The starting design is a 90-residue minibinder modelled against deoxyuridine 5'-triphosphate nucleotidohydrolase from Desulfitobacterium hafniense.

Target sequence: MNSIKVKIAYVRKDKAPKLPQYATPGAAGVDLQASLDQELTIEPGQIVKIPTGLAIELPHAGVGAFVFARSGLASKYGLALANGVGVIDSDYRGEILVAVINQGSEPFVVKDGDRIAQMVFLPVFIGEFYLADQLDETGRGCGGFGSTGVS

Starting design: GEEEEAEKDRAEIDALAKELIEAILAHPALKKQGDNMAKIAENNMKAMGGSLTIKIDYKKKTGSWSFNFPSLEAAETTIFTLETLVKVLQ

Predicted complex (target, then binder):
């Protein structure tokens, strides 16, 4: 497994949140922490954009950064990302904001430093389009290796 | 040979697709995220010239999948993506 180099910067000069780290060698992503001057409460049904105090620069357009909910917060408190999955484009240099929705029945308090999401780096492809008169029918199994399953 | 590696990759994609569907179903509060994760995996295989379809029935708590990869590279890239997505939900 190869690593990539990602530049990271603090958004505020007067506040340096903890840099993201992989919690274990096998972790899919790094934890993103809330960067807050004071705690905030997310009421049931409310959407709040939570600042991380961090901005990143991806090494090239072939890498995407994806922001996911933490499964523990979802299962225990009903927290999710309002947009499902956050996407950080390779040319985005702004603060990473995590849009959290409280789908639970109780208010949730976010404190400075709370791990509110995780960020994962995955390959993405740049589409180069060319106009076609028509699209071919698919030939499943004709030129490849396939399977079908149910659970 | 290439056919033996393809058989191994087919088995691994089968196992991971099943695991991903089960993980998504275990987190109903993350339905929108789960749908997006399925699409990320589908788009990855499609971009490599193959196909991957993941269907999840949240009411019946079941799922199905089908795929075809044109190369071992497509399979391995998809395996990496599926493994990563499963870990996100752990």
């Amino acid at each position: 497994m190869n690593s990539i180099k990602v530049k990271i910067a603090y958004v505020r000069k007067d506040k340096a949140p903890k840099l993201p780290q992989y919690a274990t060698p096998g972790a899919a992503g790094v934890d993103l922490q809330a960067s807050l001057d004071q705690e905030l409460t997310i009421e049931p049904g409310q959407i709040v954009k939570i600042p991380t105090g961090l901005a990143i620069e991806l090494p090239h357009a072939g890498v995407g950064a994806f922001v996911f909910a933490r499964s523990g917060l979802a299962s225990k408190y009903g927290l999710a990302l309002a947009n499902g999955v956050g996407v950080i484009d390779s040319d985005y240099r702004g603060e990473i904001l995590v849009a959290v929705i409280n789908q639970g029945s109780e208010p949730f308090v976010v404190k400075d430093g709370d791990r509110i999401a995780q960020m994962v780096f995955l390959p993405v492809f740049i589409g180069e389009f060319y106009l076609a008169d028509q699209l071919d029918e698919t030939g499943r199994g004709c030129g490849g290796f396939g399977s079908t399953g149910v659970s | 040979g290439e056919e033996e590696e393809a058989e191994k990759d087919r088995a691994e994609i089968d196992a991971l697709a099943k695991e991903l569907i089960e993980a998504i179903l275990a987190h109903p509060a993350l339905k929108k995220q789960g749908d997006n994760m399925a699409k990320i995996a589908e788009n990855n295989m499609k971009a490599m010239g193959g196909s991957l379809t993941i269907k999840i029935d949240y009411k019946k708590k079941t799922g199905s999948w089908s795929f075809n990869f044109p190369s071992l590279e497509a399979a391995e890239t998809t395996i990496f993506t599926l493994e990563t997505l499963v870990k996100v939900l752990q």

All structures and binding outcomes here come from a structure prediction model, and none is measured.

The binder's second and third helices lie across a largely hydrophobic surface formed by target Phe66, Phe68, Val85, Leu122, Pro123 and Phe125. The loop leading into the second helix rests near target Ser71 and Ala74. The binder's second strand pairs with the target's tail, from Phe145 to Ser151, and the first helix lies alongside. Below, target residues are always labelled as such, and all others belong to the binder.

Trial 1 puts tyrosine in place of Trp65, a second-strand residue that pairs backbones with target Gly149 and lies against target Gly149, Val150 and Ser151. Predicted binding is about the same, so the starting design remains the current lead. The tyrosine holds no steady contact, and Gly63 loses a hydrogen bond to target Ser151, suggesting that these tail contacts count for little.

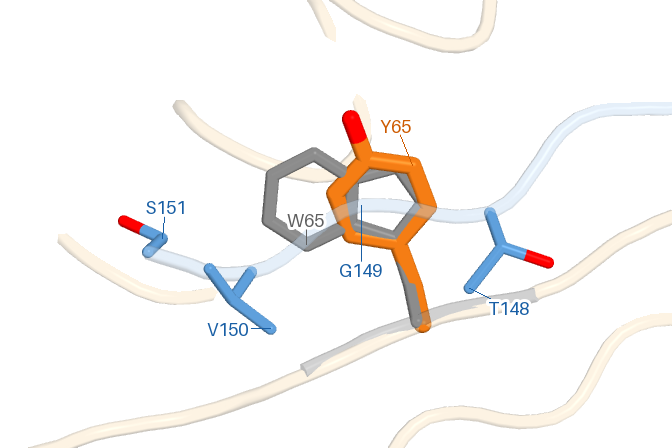
Tyrosine in place of Trp65 beside target Thr148 to Ser151, with the old side chain gray, the new one orange and target residues blue. Dashes in these pictures mark polar contacts in a single prediction; the description keeps to bonds found in a majority of the models.

Trial 2 tries asparagine in place of Asp14, which hydrogen-bonds from the first helix to target Ser147. The calculation has no clear preference, and aspartate stays. The neutral amide makes the same bond, so the charge seems unnecessary.

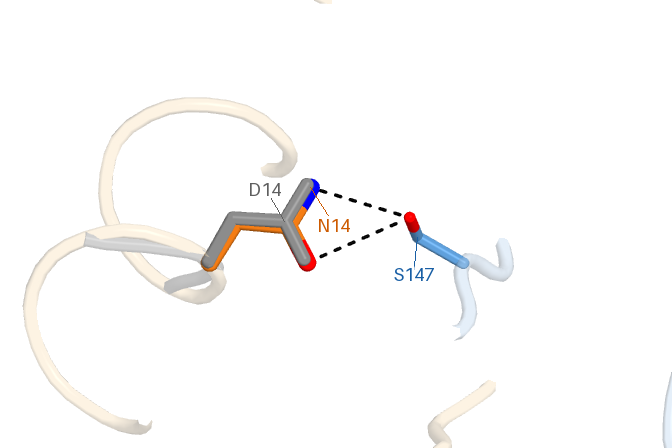
Asparagine in place of Asp14, with target Ser147.

In trial 3, glutamine stands in place of Glu5, a first-helix residue with no steady target contact. The variant scores level with the current lead and is set aside. Glutamine also stays clear of the target, which probably explains the tie.

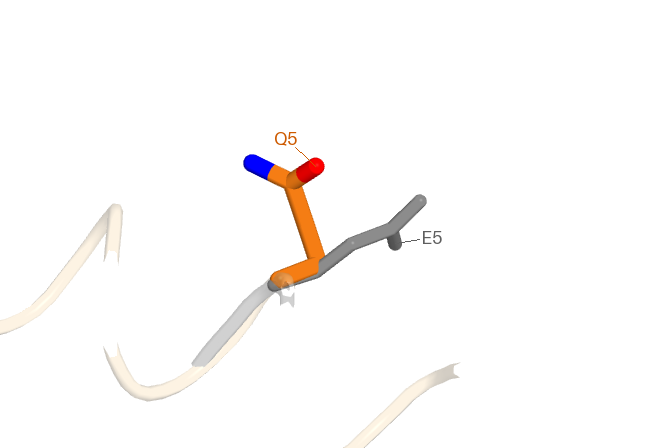
Glutamine in place of Glu5, with no target residue near enough to draw.

Trial 4 combines valine in place of Thr53, leucine in place of Ser66 and tyrosine in place of Phe67. On the first strand, Thr53 grazes target Arg140. On the second, Ser66 rests on target Thr148, while Phe67 covers target Gly146 and Ser147 and pairs with the latter's backbone. By the model, binding is about as likely as before, and none is kept. Valine and leucine make no steady contact, and tyrosine only brushes target Phe145. The contacts do not explain why these losses are tolerated.

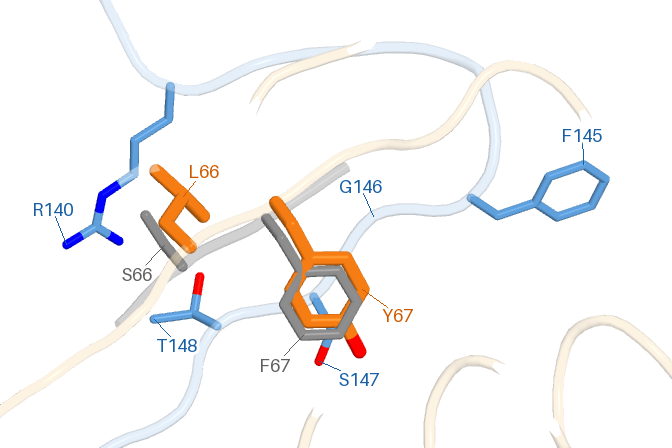
Tyrosine in place of Phe67 and leucine in place of Ser66, with target Arg140 and Phe145 to Thr148.

Trial 5 sets glycine in place of Ala47, which leans on target Phe125 from the second helix. The replacement is favored by the calculation and enters the current lead. Glycine hardly reaches the ring, so added contact is not the reason. Removing the methyl group may let this end of the helix settle more comfortably.

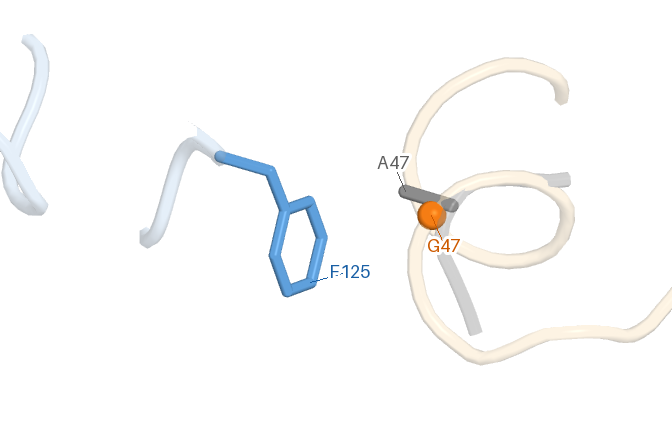
Glycine in place of Ala47, beside target Phe125.

Trial 6 puts phenylalanine in place of Leu30, the loop residue nestled among target Ala69, Ala74 and Ala80. This is predicted to diminish binding greatly, and leucine stays. The model can no longer place the binder with confidence, so new contacts cannot be read. The rigid ring is plausibly too bulky for a hollow that fits leucine.

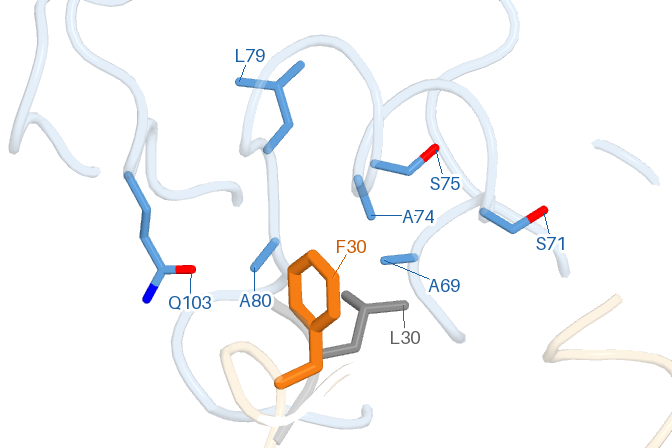
Phenylalanine in place of Leu30, among target residues including Ala69, Ala74 and Ala80.

Trial 7 brings glycine in place of Arg10, threonine in place of Val88 and valine in place of Leu89. In the current lead, Arg10 on the first helix has no steady contact. On the third helix, Val88 touches target Phe68 and Gln118, its backbone bonding to the latter, and Leu89 skims target Ser71. The set scores below the current lead and is dropped.

Glycine has no steady partner, threonine keeps the old contacts and adds target Val120, and the Val89 backbone bonds to target Ser71, so contacts do not explain the decline. All three new residues suit helices less well, and threonine brings a hydroxyl to a hydrophobic patch, but the cause cannot be assigned to any one.

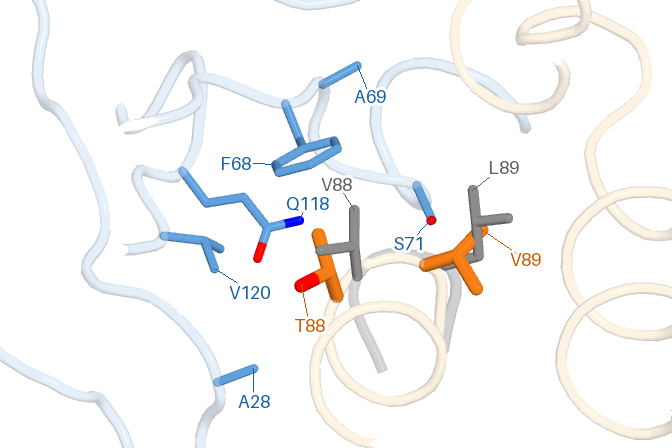
Threonine in place of Val88 and valine in place of Leu89, near target Phe68, Ser71, Gln118 and Val120.

Trial 8 tries glutamine in place of Asn36, a second-helix residue that hydrogen-bonds to the backbone of target Asn83 and touches target Val85. The replacement is computed to be favorable and is carried forward. Glutamine keeps those contacts, adds a bond to the backbone of target Val85 and lies against target Gly84. Its extra methylene probably gives the amide the reach to engage more of this loop's exposed backbone.

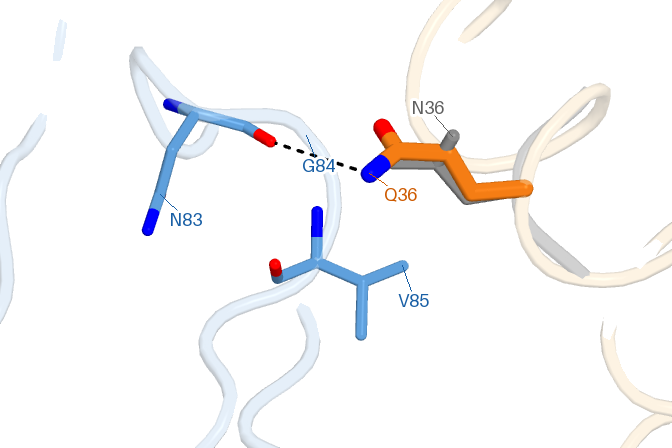
Glutamine in place of Asn36, with target Asn83, Gly84 and Val85.

Trial 9 has threonine in place of Ser51, a first-strand residue without a steady target partner. The prediction hardly moves, and serine is retained. Threonine finds no partner either, and a bond lost between Asn68 and the backbone of target Gly143 appears to cost little.

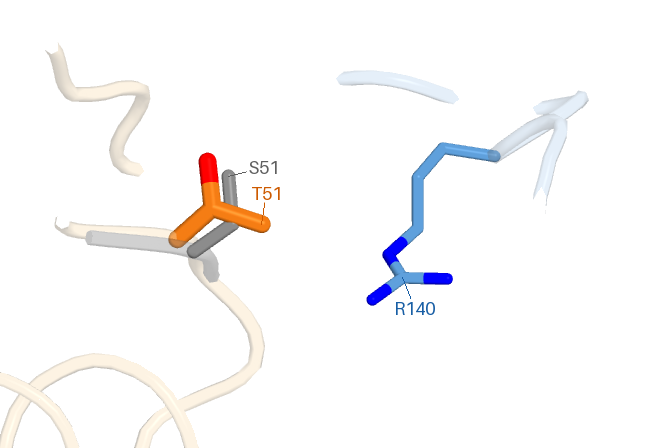
Threonine in place of Ser51, with target Arg140.

Trial 10 puts serine in place of Gly1, at the binder's amino terminus and away from the target. The calculation rates the two alike, leaving the current lead unchanged. Serine makes no contact and is presumably too distant to matter.

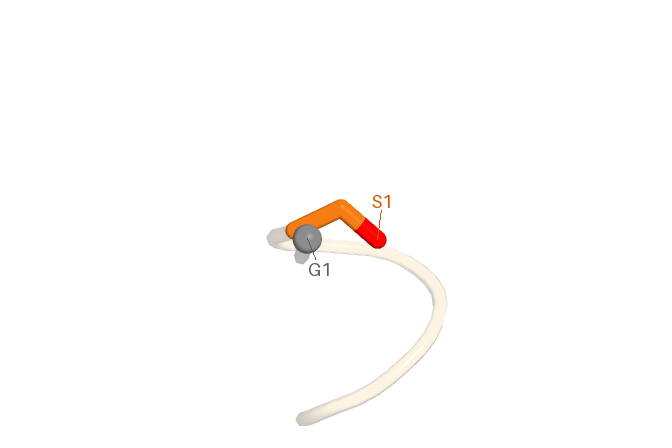
Serine in place of Gly1, with no target residue in drawing range.

Trial 11 returns to asparagine in place of Asp14, the partner of target Ser147, now with Gly47 and Gln36 present. It scores about even and is not adopted. The hydrogen bond persists, and Asn68 gains contact with target Gly146 to no evident benefit.

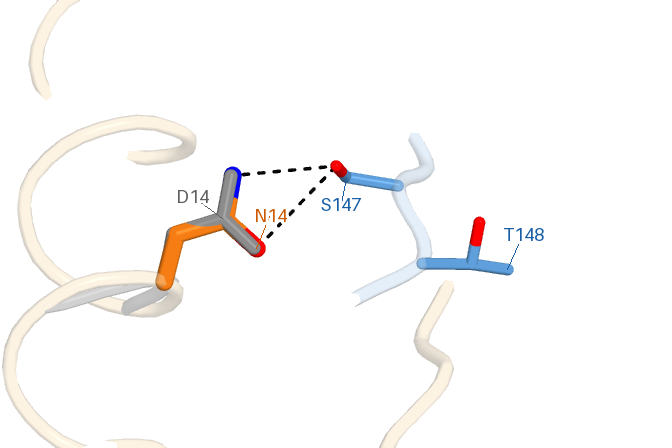
Asparagine in place of Asp14, near target Ser147 and Thr148.

Trial 12 sets alanine in place of Leu30, which sits against target Ala69, Ala74 and Ala80. By the model, this variant is far less likely to bind, and it is discarded. Alanine has no steady contact, and hydrogen bonds from Ala29 to target Gln103 and from Asn68 to target Gly143 disappear. With both a smaller and a larger side chain strongly disfavored, the hollow seems to select for leucine's size and shape.

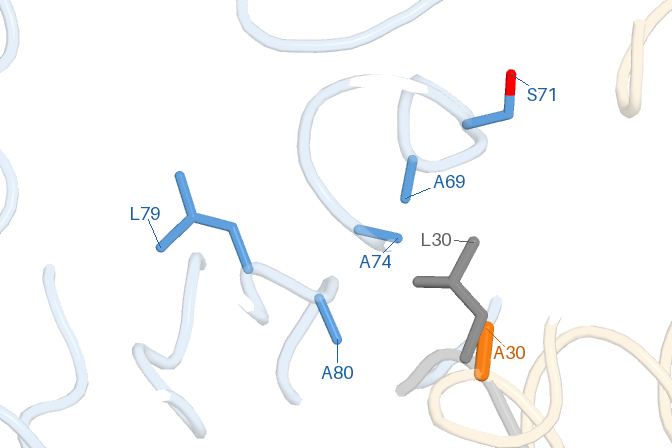
Alanine in place of Leu30, with target Ala69, Ser71, Ala74, Leu79 and Ala80.

Trial 13 isolates tyrosine in place of Phe67, the strand residue over target Gly146 and Ser147. Predicted binding is essentially unchanged, and phenylalanine stays. Tyrosine has no steady contact, while Ala6 and Arg10 also lose touch with the target's tail. Again, the prediction seems to depend little on how that tail is held.

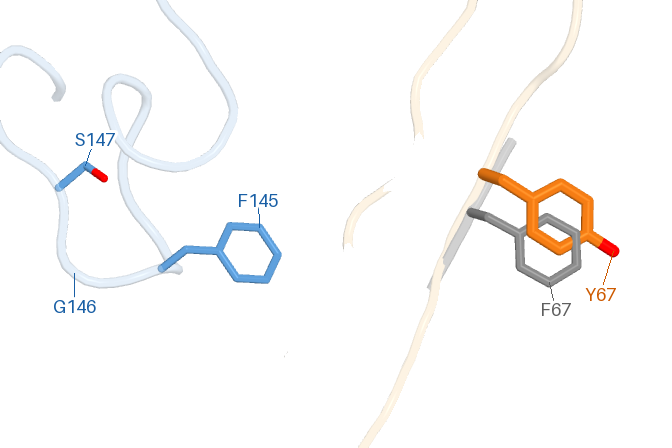
Tyrosine in place of Phe67, beside target Phe145, Gly146 and Ser147.

Trial 14 tries methionine in place of Trp65, which spans target Gly149 to Ser151. The replacement is computed to be neutral and is left behind. Methionine keeps only the packing and backbone pairing with target Gly149, and Arg10, Asp14 and Gly63 each lose a tail contact. A large aromatic ring appears optional here.

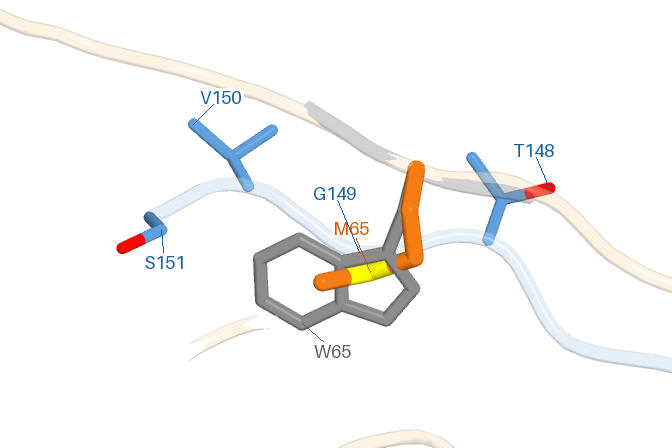
Methionine in place of Trp65, along target Thr148 to Ser151.

Trial 15 puts isoleucine in place of Thr84, which meets target Leu122 from the third helix. It scores on a par with the current lead and is not kept. Isoleucine reaches target Ala28 and Val120 as well as target Leu122, so extra hydrophobic contact at this spot apparently offers little.

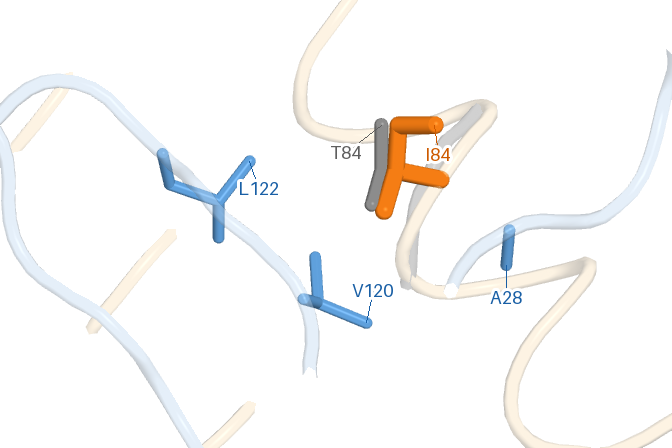
Isoleucine in place of Thr84, with target Ala28, Val120 and Leu122.

Trial 16 joins threonine in place of Ser51, isoleucine in place of Thr81 and serine in place of Thr84. Ser51 has no steady contact, while on the third helix Thr81 grazes target Leu122 and Thr84 rests on it. The combination is predicted to boost binding, and all three pass into the current lead.

Ile81 lies against target Pro123, Ser84 only brushes target Ala28, Val120 and Leu122, and Thr51 remains free. Asn44 gains a bond to the backbone of target Pro123, while Arg10 and Asn68 each lose a tail contact. Since Thr51 alone is neutral, the helix replacements are the likelier source. Isoleucine suits the nonpolar proline ring, and serine may leave room for a closer fit, but neither is tested alone.

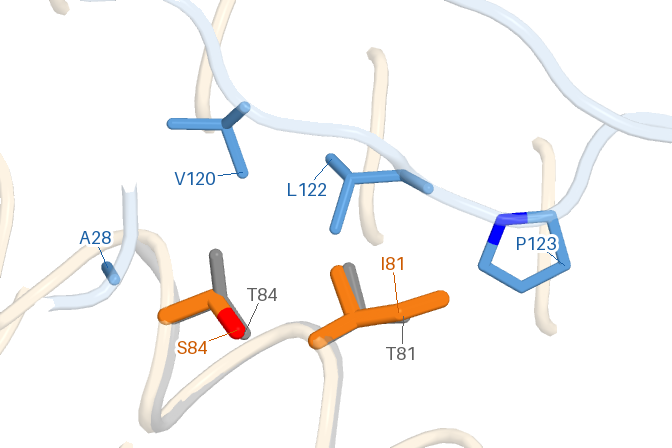
Serine in place of Thr84 and isoleucine in place of Thr81, with target Ala28, Val120, Leu122 and Pro123.

Trial 17 tests asparagine in place of Asp14, still bonded to target Ser147, in this new setting. The calculation favors neither, so aspartate remains. The bond survives again, suggesting that either side chain serves.

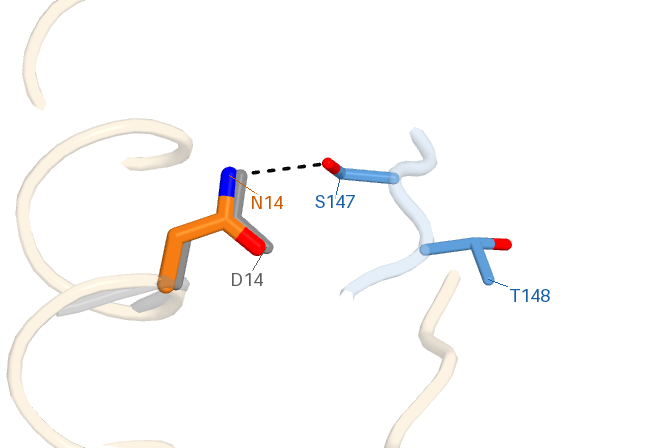
Asparagine in place of Asp14, alongside target Ser147 and Thr148.

The best design overall comes from trial 16. It carries Gln36, Gly47, Thr51, Ile81 and Ser84, and scores far above the start, with a confidently predicted interface.

Final design: GEEEEAEKDRAEIDALAKELIEAILAHPALKKQGDQMAKIAENNMKGMGGTLTIKIDYKKKTGSWSFNFPSLEAAETTIFILESLVKVLQ

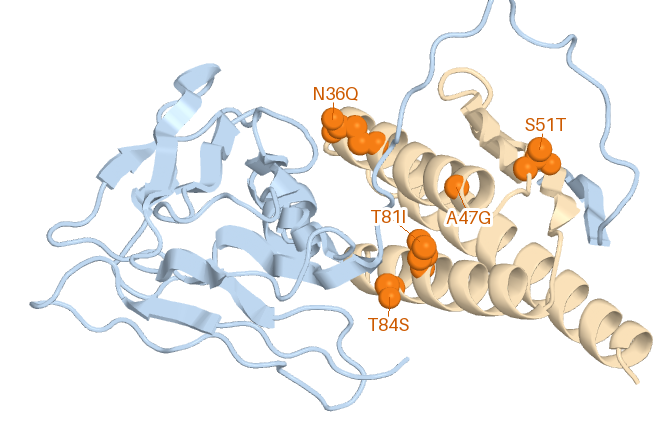
The final complex, with the target pale blue, the binder pale orange and side chains that differ from the start as orange spheres.

Against this target, the predictions most clearly favor leucine at position 30, fitted among target Ala69, Ala74 and Ala80. They also favor glutamine at 36, long enough to bond with the backbones of target Asn83 and Val85, and glycine over alanine at 47. Hydrophobic Ile81 and small Ser84 are favored as part of a set with Thr51. Gln33, Met37, Leu85 and Val88 surround target Phe68 in the model, though none is tested individually.

The second strand pairs with the target's tail through its backbone, and the replacements tried at 65 to 67, like that at nearby 14, make little predicted difference. What the predictions advise against is an aromatic ring or a very small side chain at 30, and the combination of glycine at 10, threonine at 88 and valine at 89 within the helices.